# Fitting a minibinder to a flagellar brake protein

A tyrosine sits on a strand of this flagellar brake protein from Nitrospinaceae, with leucines and a proline-bearing loop nearby. Our 94-residue minibinder meets that site with its second and third helices. All structures and outcomes here are computed, so they forecast binding without measuring it.

Target sequence: MKTVTKTGLYLTLGRKIHATIRGERYQVAIRGWMENEYIIVDYPHNQGKTIKVAPLTGCHLSYTSEGSFFDFKTLVLYALSQPVRLMVLEYPKSFTTYNLRKNNRQKTNYSFYFTREEDPPEVTQKGTIRDLSLSGALITHSAPLIKGKSIILTVNLSFGEVKDLQAQVRNIRKNPQSKSEPYVTGLEFVKPNREQDKVLRKFMESRMGDRRKTGRPR

Starting binder: MKLSKEFDKELDKMDKLAEEIKKGKGKSVKEYRKQAQKLIEKGPAELFKQIRKLIRNAKNKKNSEELKKEINNFMKKLIKKVRKLADLLEKLEQ

Computed backbone of the complex, before any changes:
Amino acid sequence: MKTVTKTGLYLTLGRKIHATIRGERYQVAIRGWMENEYIIVDYPHNQGKTIKVAPLTGCHLSYTSEGSFFDFKTLVLYALSQPVRLMVLEYPKSFTTYNLRKNNRQKTNYSFYFTREEDPPEVTQKGTIRDLSLSGALITHSAPLIKGKSIILTVNLSFGEVKDLQAQVRNIRKNPQSKSEPYVTGLEFVKPNREQDKVLRKFMESRMGDRRKTGRPR
Amino acid sequence: MKLSKEFDKELDKMDKLAEEIKKGKGKSVKEYRKQAQKLIEKGPAELFKQIRKLIRNAKNKKNSEELKKEINNFMKKLIKKVRKLADLLEKLEQ
Repeated sequence: MKTVTKTGLYLTLGRKIHATIRGERYQVAIRGWMENEYIIVDYPHNQGKTIKVAPLTGCHLSYTSEGSFFDFKTLVLYALSQPVRLMVLEYPKSFTTYNLRKNNRQKTNYSFYFTREEDPPEVTQKGTIRDLSLSGALITHSAPLIKGKSIILTVNLSFGEVKDLQAQVRNIRKNPQSKSEPYVTGLEFVKPNREQDKVLRKFMESRMGDRRKTGRPR
Repeated sequence: MKLSKEFDKELDKMDKLAEEIKKGKGKSVKEYRKQAQKLIEKGPAELFKQIRKLIRNAKNKKNSEELKKEINNFMKKLIKKVRKLADLLEKLEQ
């Protein structure tokens, strides 16, 4: 179950998040909240052993929810060990956030290779990725594409290779001013696998971090 | 309302400690922090005991919306006092 809060802080029941307490990182699940009042998470443990967290201890939360990254400092208000092991945190007054999802496009100039659905797999085509998101790309290329058909693309990005990613051809237009790559095509990625998504996500995070330098609470 | 009186008693203890911290006499920041932590640990435990009794009694009447509001009111009051203590301790550390 997920809920969009009025403050723009997205919280999701049962979502496992990272809480840093006294320099140690723990994974805890969100169990509830009251907007602008408190957040309830699991009491932290290390390999099944309960750690002791006193009231008034600082706590740093970082997590992804609804396609956005959230990062904030909060305070342990009190902790329950009975009847349920919970930790009550202060609802943050401010937080750092940035969007990791589909509406965030990063301009780029990576050369890439692709195969068309209609071609034998050994026949490759070359193009340039002009912008990139987690869900799609804008490319320029010389080989004709057909709207609705798929391509399989491979590109080396700064944090690794996106290999054999299926993408559906959406919009094609011509740029009459470009002789070498006259077609400009929008792509939608089709079910990126875990490794493909990991590389895309790392690339997007590195570009967002460089451009949106907000102070991160320590 | 019985829960309200016991709750007010625990909040009064927190207010009294807040006043002692404002004056800043006789104890170090570390001592005040330890005292605040002990008080916060005791107060919520007693309040949750009272809340469990309230939940058991309300089960026969089943007004869950009213019970949720009452619990939230207790939580809000407690959180306000804990935050005040935290702020005073931070100020004293400076």

Each step makes one or more swaps in the parent, the best design so far. Swapped residues always belong to the binder.

## 1. Ala36Val, Gln37Ser and Arg52Leu

These helix 2 swaps are expected to reduce affinity. In the parent, Gln37 hydrogen-bonds to the backbone of target Pro55, Ala36 grazes target Leu56, and Arg52 has no steady partner. Serine may be too short for that bond, but the variant cannot be placed reliably, and no swap is tested alone.

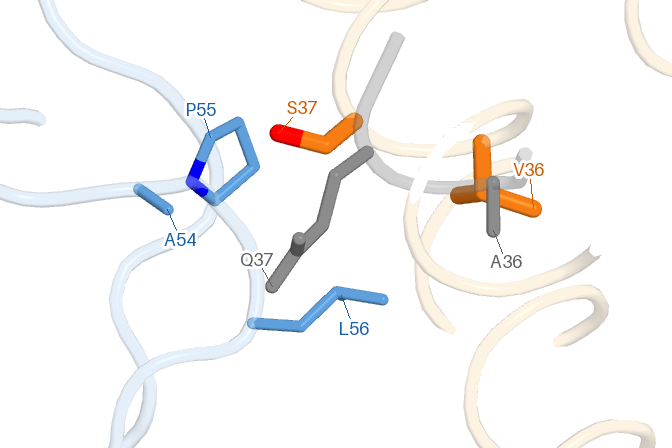
Gln37Ser and Ala36Val beside target Ala54, Pro55 and Leu56, with old side chains gray, new ones orange and target residues blue. Only one of the repeated predictions is pictured each time, with dashes for its possible hydrogen bonds; the discussion ignores those that don't recur across predictions.

## 2. Val82Thr

Predicted binding is weaker with Val82Thr, and the binding mode becomes uncertain. Val82, on helix 3, rests against target Leu77. Threonine keeps the shape but trades a methyl for a hydroxyl, probably a poor match for a greasy neighbor.

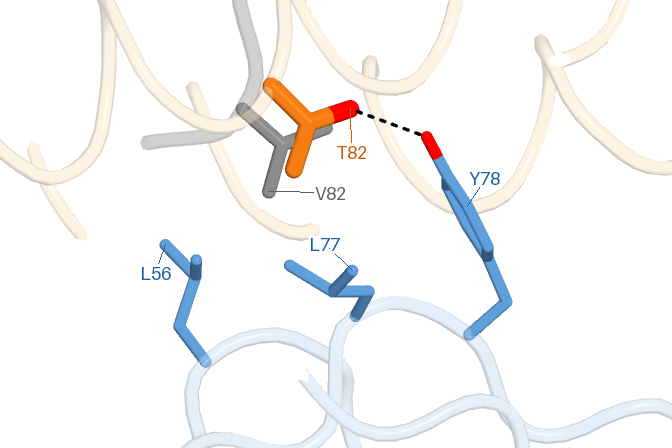
Val82Thr with target Leu56, Leu77 and Tyr78.

## 3. Arg33Glu and Ile79Leu

Together, Arg33Glu and Ile79Leu weaken predicted binding. Arg33 on helix 2 only brushes target Leu56, while Ile79 on helix 3 lies against target Tyr38 and Leu77. With no dependable model of the new complex, either the charge reversal or the altered branching could be responsible.

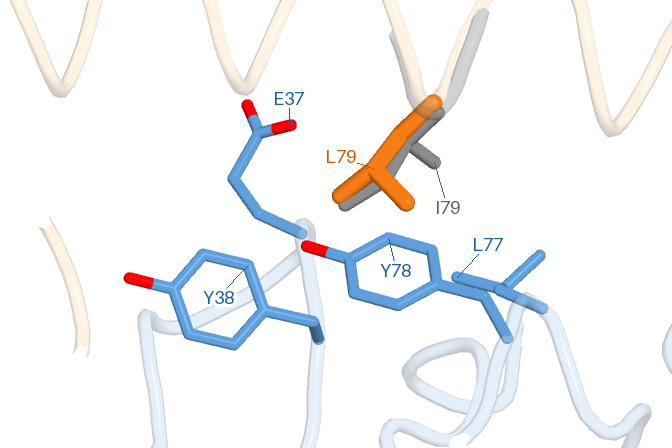
Ile79Leu, overlaid on the parent's pose, near target Glu37, Tyr38, Leu77 and Tyr78.

## 4. Lys76Glu, Ile79Val and Val82Ile

This helix 3 trio is expected to lower affinity. Lys76 touches target Glu37, so a glutamate could bring like charges together. The other swaps shift bulk beside target Leu77. No clear arrangement emerges to tell these effects apart.

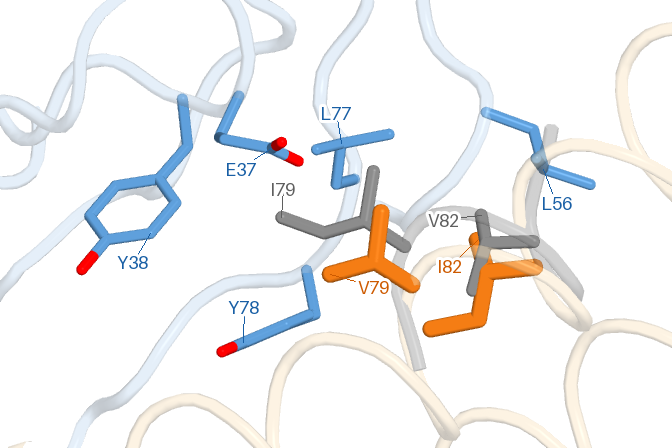
Ile79Val and Val82Ile, overlaid on the parent's pose, near target Tyr38, Leu56 and Leu77.

## 5. Val82Phe

Val82Phe gives weaker predicted binding and no trustworthy placement. The ring is hydrophobic but may be too big for valine's spot against target Leu77. Taken with threonine, it suggests that both size and polarity matter here.

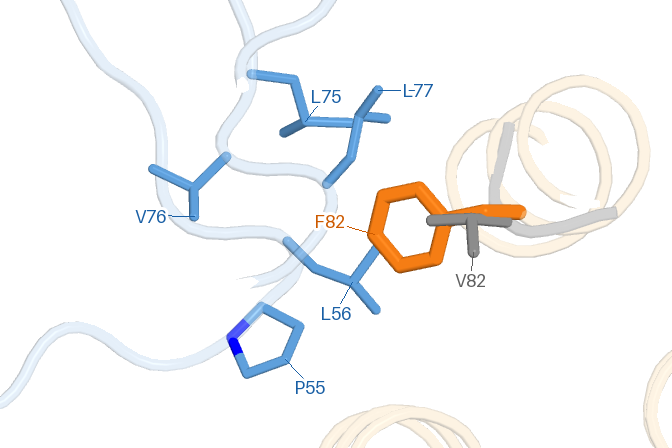
Val82Phe, overlaid on the parent's pose, near target Leu56, Leu75 and Leu77.

## 6. Arg83Lys

Arg83Lys is expected to reduce affinity. Arg83, on helix 3, forms a salt bridge with target Glu90. Lysine keeps the charge but lacks arginine's reach and broad hydrogen-bonding tip, a plausible cause, although its own contacts remain unresolved.

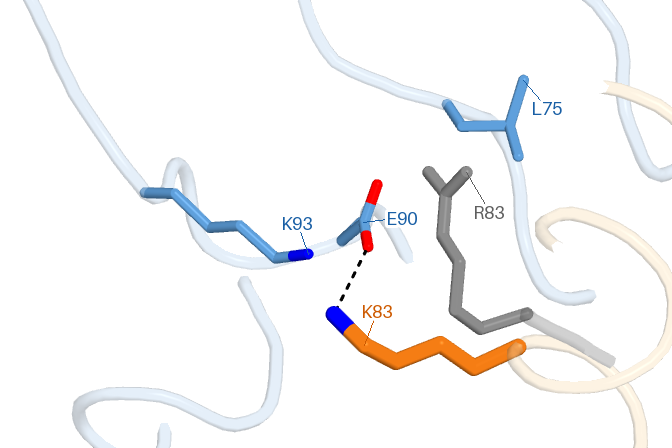
Arg83Lys with target Leu75, Glu90 and Lys93.

## 7. Arg52Phe, Asn72Gln and Leu78Met

These three swaps are expected to enhance affinity, and the variant becomes the parent. Where Arg52 had no steady contact, Phe52 meets target Pro83, a natural partner for an aromatic ring. Binder Lys49 also reaches target Gln82.

On helix 3, Gln72 keeps asparagine's contact with target Met34 but loses its hydrogen bond to target Tyr38. Met78 leans on target Tyr78, as leucine did. The ring contact is an appealing explanation, but the swaps share the credit.

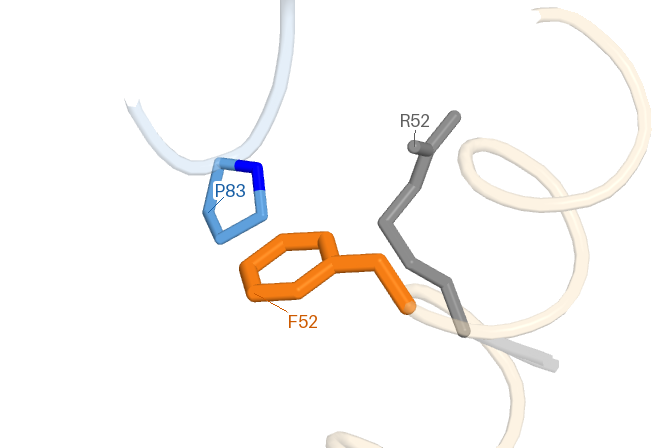
Arg52Phe beside target Pro83.

## 8. Ile79Ala

Predicted binding is far stronger with Ile79Ala, which carries forward. Isoleucine pressed against target Tyr38 and Leu77, whereas alanine only skims target Glu37, Leu77 and Tyr78. Binder Met75 gains a contact with target Ile40 and a backbone hydrogen bond to target Tyr78. Binder Phe48 and Lys49 loosen from target Tyr78 and Gln82, respectively.

Removing bulk probably lets helix 3 settle against the strands. The leucine and valine tried earlier, alongside other swaps, may still have been too large.

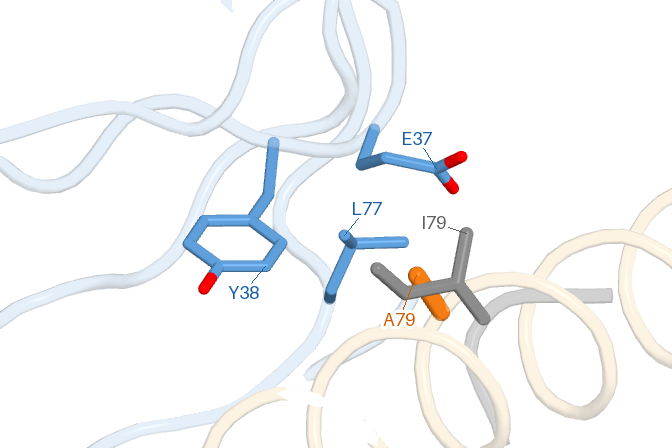
Ile79Ala with target Glu37, Tyr38 and Leu77.

## 9. Lys49Glu and Leu89Pro

Predicted binding falls sharply with this pair, leaving no credible complex. Lys49 and Leu89 make only glancing contact with target Gln82 and Leu56, respectively, so lost contacts explain little. Proline may disrupt helix 3, though the charge reversal could also contribute.

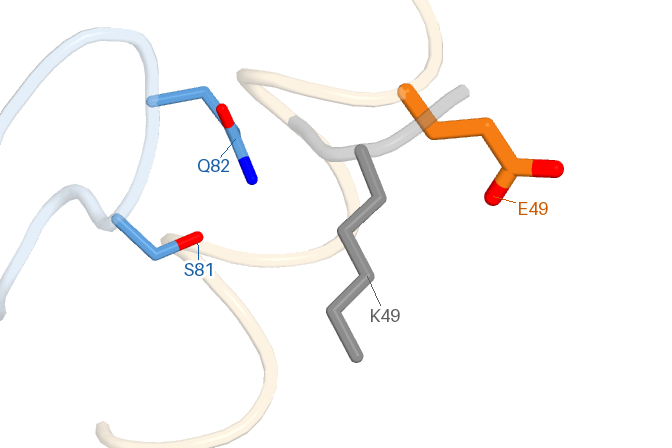
Lys49Glu, overlaid on the parent's pose, near target Ser81 and Gln82.

## 10. Gln37Trp and Met75His

Gln37Trp with Met75His is expected to reduce affinity greatly. Tryptophan still touches target Ala54 and Pro55 but loses glutamine's hydrogen bond to the Pro55 backbone. Histidine contacts target Tyr38 and Tyr78 and hydrogen-bonds to the latter, yet gives up methionine's contact with target Ile40. Both stiff rings may fit less well than the flexible chains they replace.

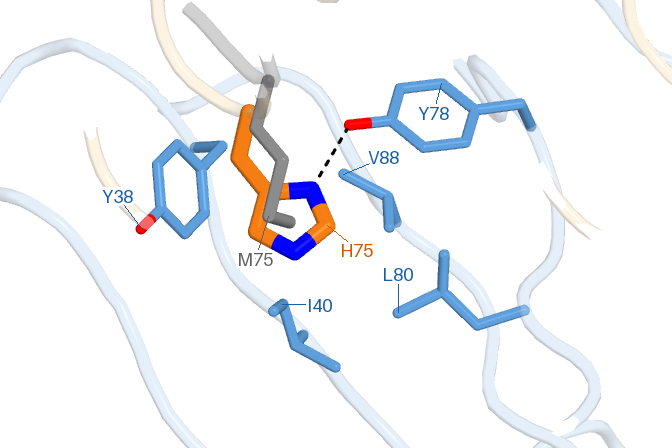
Met75His among target Tyr38, Ile40, Tyr78, Leu80 and Val88.

## 11. Glu41Asp, Val82Ala and Ala86Arg

Predicted binding is much weaker for this trio, whose position on the target is unclear. Glu41 touches target Pro55 and forms a salt bridge with target Lys52, which aspartate may struggle to reach. Alanine likely underfills Val82's place against target Leu56 and Leu77. Arginine puts a large charged group where Ala86 grazes target Leu56 and Leu75. Any of these could hurt.

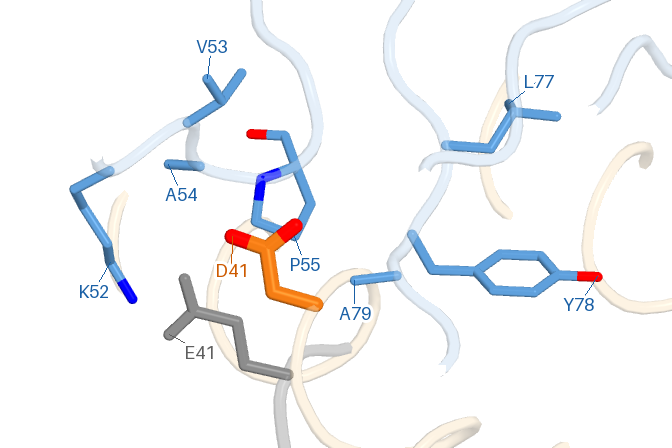
Glu41Asp, overlaid on the parent's pose, near target Lys52, Ala54 and Pro55.

## 12. Ile40Leu and Phe48Asn

These helix 2 swaps weaken predicted binding. Asn48 keeps phenylalanine's contact with target Leu80 and adds hydrogen bonds to the backbone of target Ser81 and Gln82. Leu40 retains target Pro55 and Leu56 but loses isoleucine's contact with target Tyr78.

Binder Leu47 and Met75 gain contacts, while binder Gln37 and Glu41 no longer nestle against target Pro55. Losses at that loop may outweigh the gains.

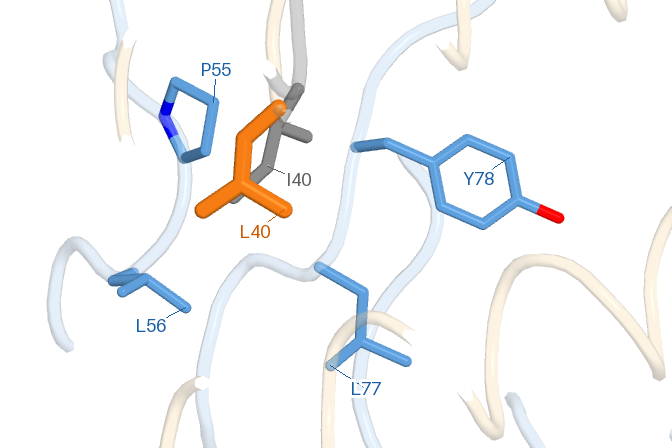
Ile40Leu with target Pro55, Leu56, Leu77 and Tyr78.

## 13. Ala36Ser

Ala36Ser is expected to cut affinity steeply. Both side chains just brush target Leu56, so local contacts do not explain it. The whole binder shifts, however: its Gln37 loses packing against target Ala54 and Pro55, and its Met75 loses the backbone hydrogen bond to target Tyr78. A small nonpolar residue here may help seat helix 2.

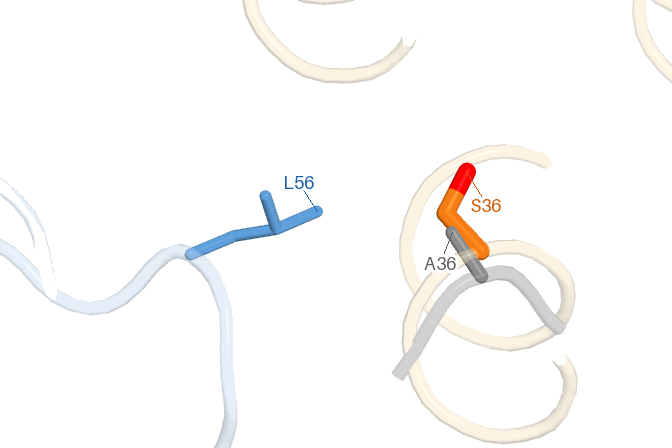
Ala36Ser beside target Leu56.

## 14. Gln72Tyr

With Gln72Tyr, predicted binding is weaker. Glutamine lies against target Met34, while tyrosine leaves it for target Val84 and Leu86. The ring may be hard to accommodate in the original spot.

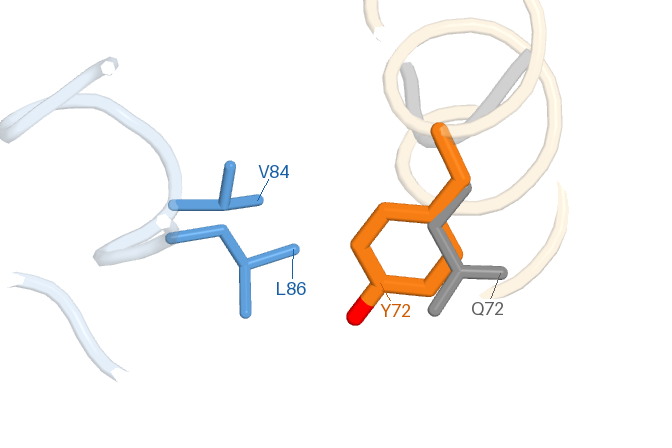
Gln72Tyr near target Val84 and Leu86, with the parent overlaid on the new pose.

## 15. Gln72Trp

Gln72Trp is expected to reduce affinity. Tryptophan keeps target Met34 and adds target Tyr38, so the contacts alone give no reason for the decline. Both aromatic results suggest that this position prefers something slimmer or more polar.

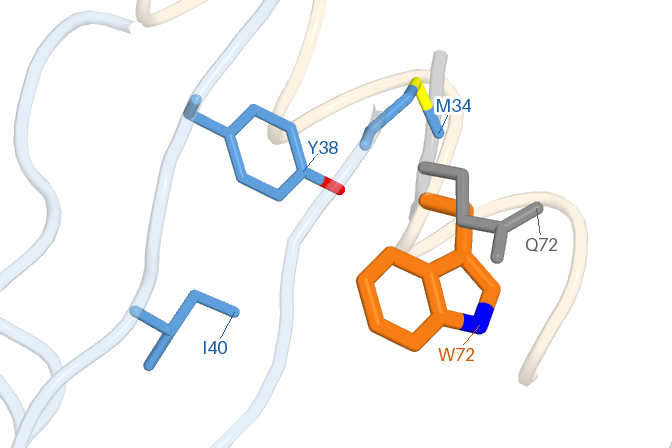
Gln72Trp with target Met34, Tyr38 and Ile40.

## 16. Phe48Glu and Lys76Arg

Predicted binding is stronger with this pair, and both swaps are kept. Phe48 touched only target Leu80. Glu48 retains that contact and hydrogen-bonds to the target's Ser81 side chain and the backbone of Ser81 and Gln82. Arg76, like lysine, meets target Met34 and Glu37.

Binder Pro44 and Leu47 gain contacts with target Ala79 and Tyr78, respectively, while binder Gln37 loses target Ala54. The carboxylate plausibly suits the loop's hydrogen-bond donors. Still, neither swap is isolated, and similar backbone bonds from asparagine did not rescue step 12.

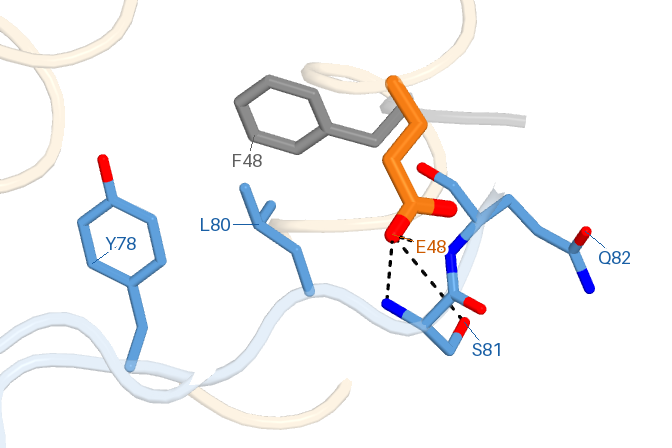
Phe48Glu with target Tyr78, Leu80, Ser81 and Gln82.

## What this target wants

The best design comes from step 16, with a confidently modelled interface and far stronger predicted binding than the start. It carries Phe48Glu, Arg52Phe, Asn72Gln, Lys76Arg, Leu78Met and Ile79Ala.

Final binder: MKLSKEFDKELDKMDKLAEEIKKGKGKSVKEYRKQAQKLIEKGPAELEKQIFKLIRNAKNKKNSEELKKEIQNFMRKMAKKVRKLADLLEKLEQ

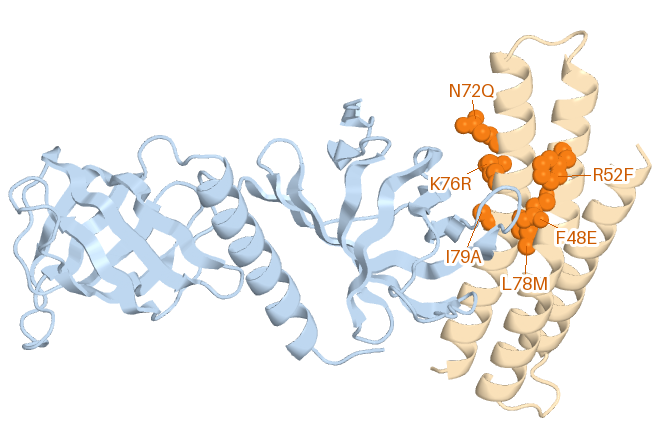
The final complex, target pale blue and binder pale orange, with side chains that differ from the start as orange spheres.

The predictions favor a close, largely nonpolar fit around target Tyr78, supplied by binder Ile40, Pro44, Leu47 and Met78, with binder Met75 reaching target Tyr38, Ile40 and Val88. Single swaps give the clearest guidance on the binder: tiny alanines at 36 and 79, a compact valine at 82, glutamine over aromatics at 72, and arginine at 83 for target Glu90.

With less certainty, they favor binder Gln37 and Glu41 at the target's Pro55 loop, binder Glu48 and Phe52 along the target's Ser81 to Pro83 loop, and a positive charge at binder position 76 near target Glu37. They argue against hydroxyls at binder positions 36 and 82, large rings at 72 and 82, bulk at 79 and, probably, proline within helix 3.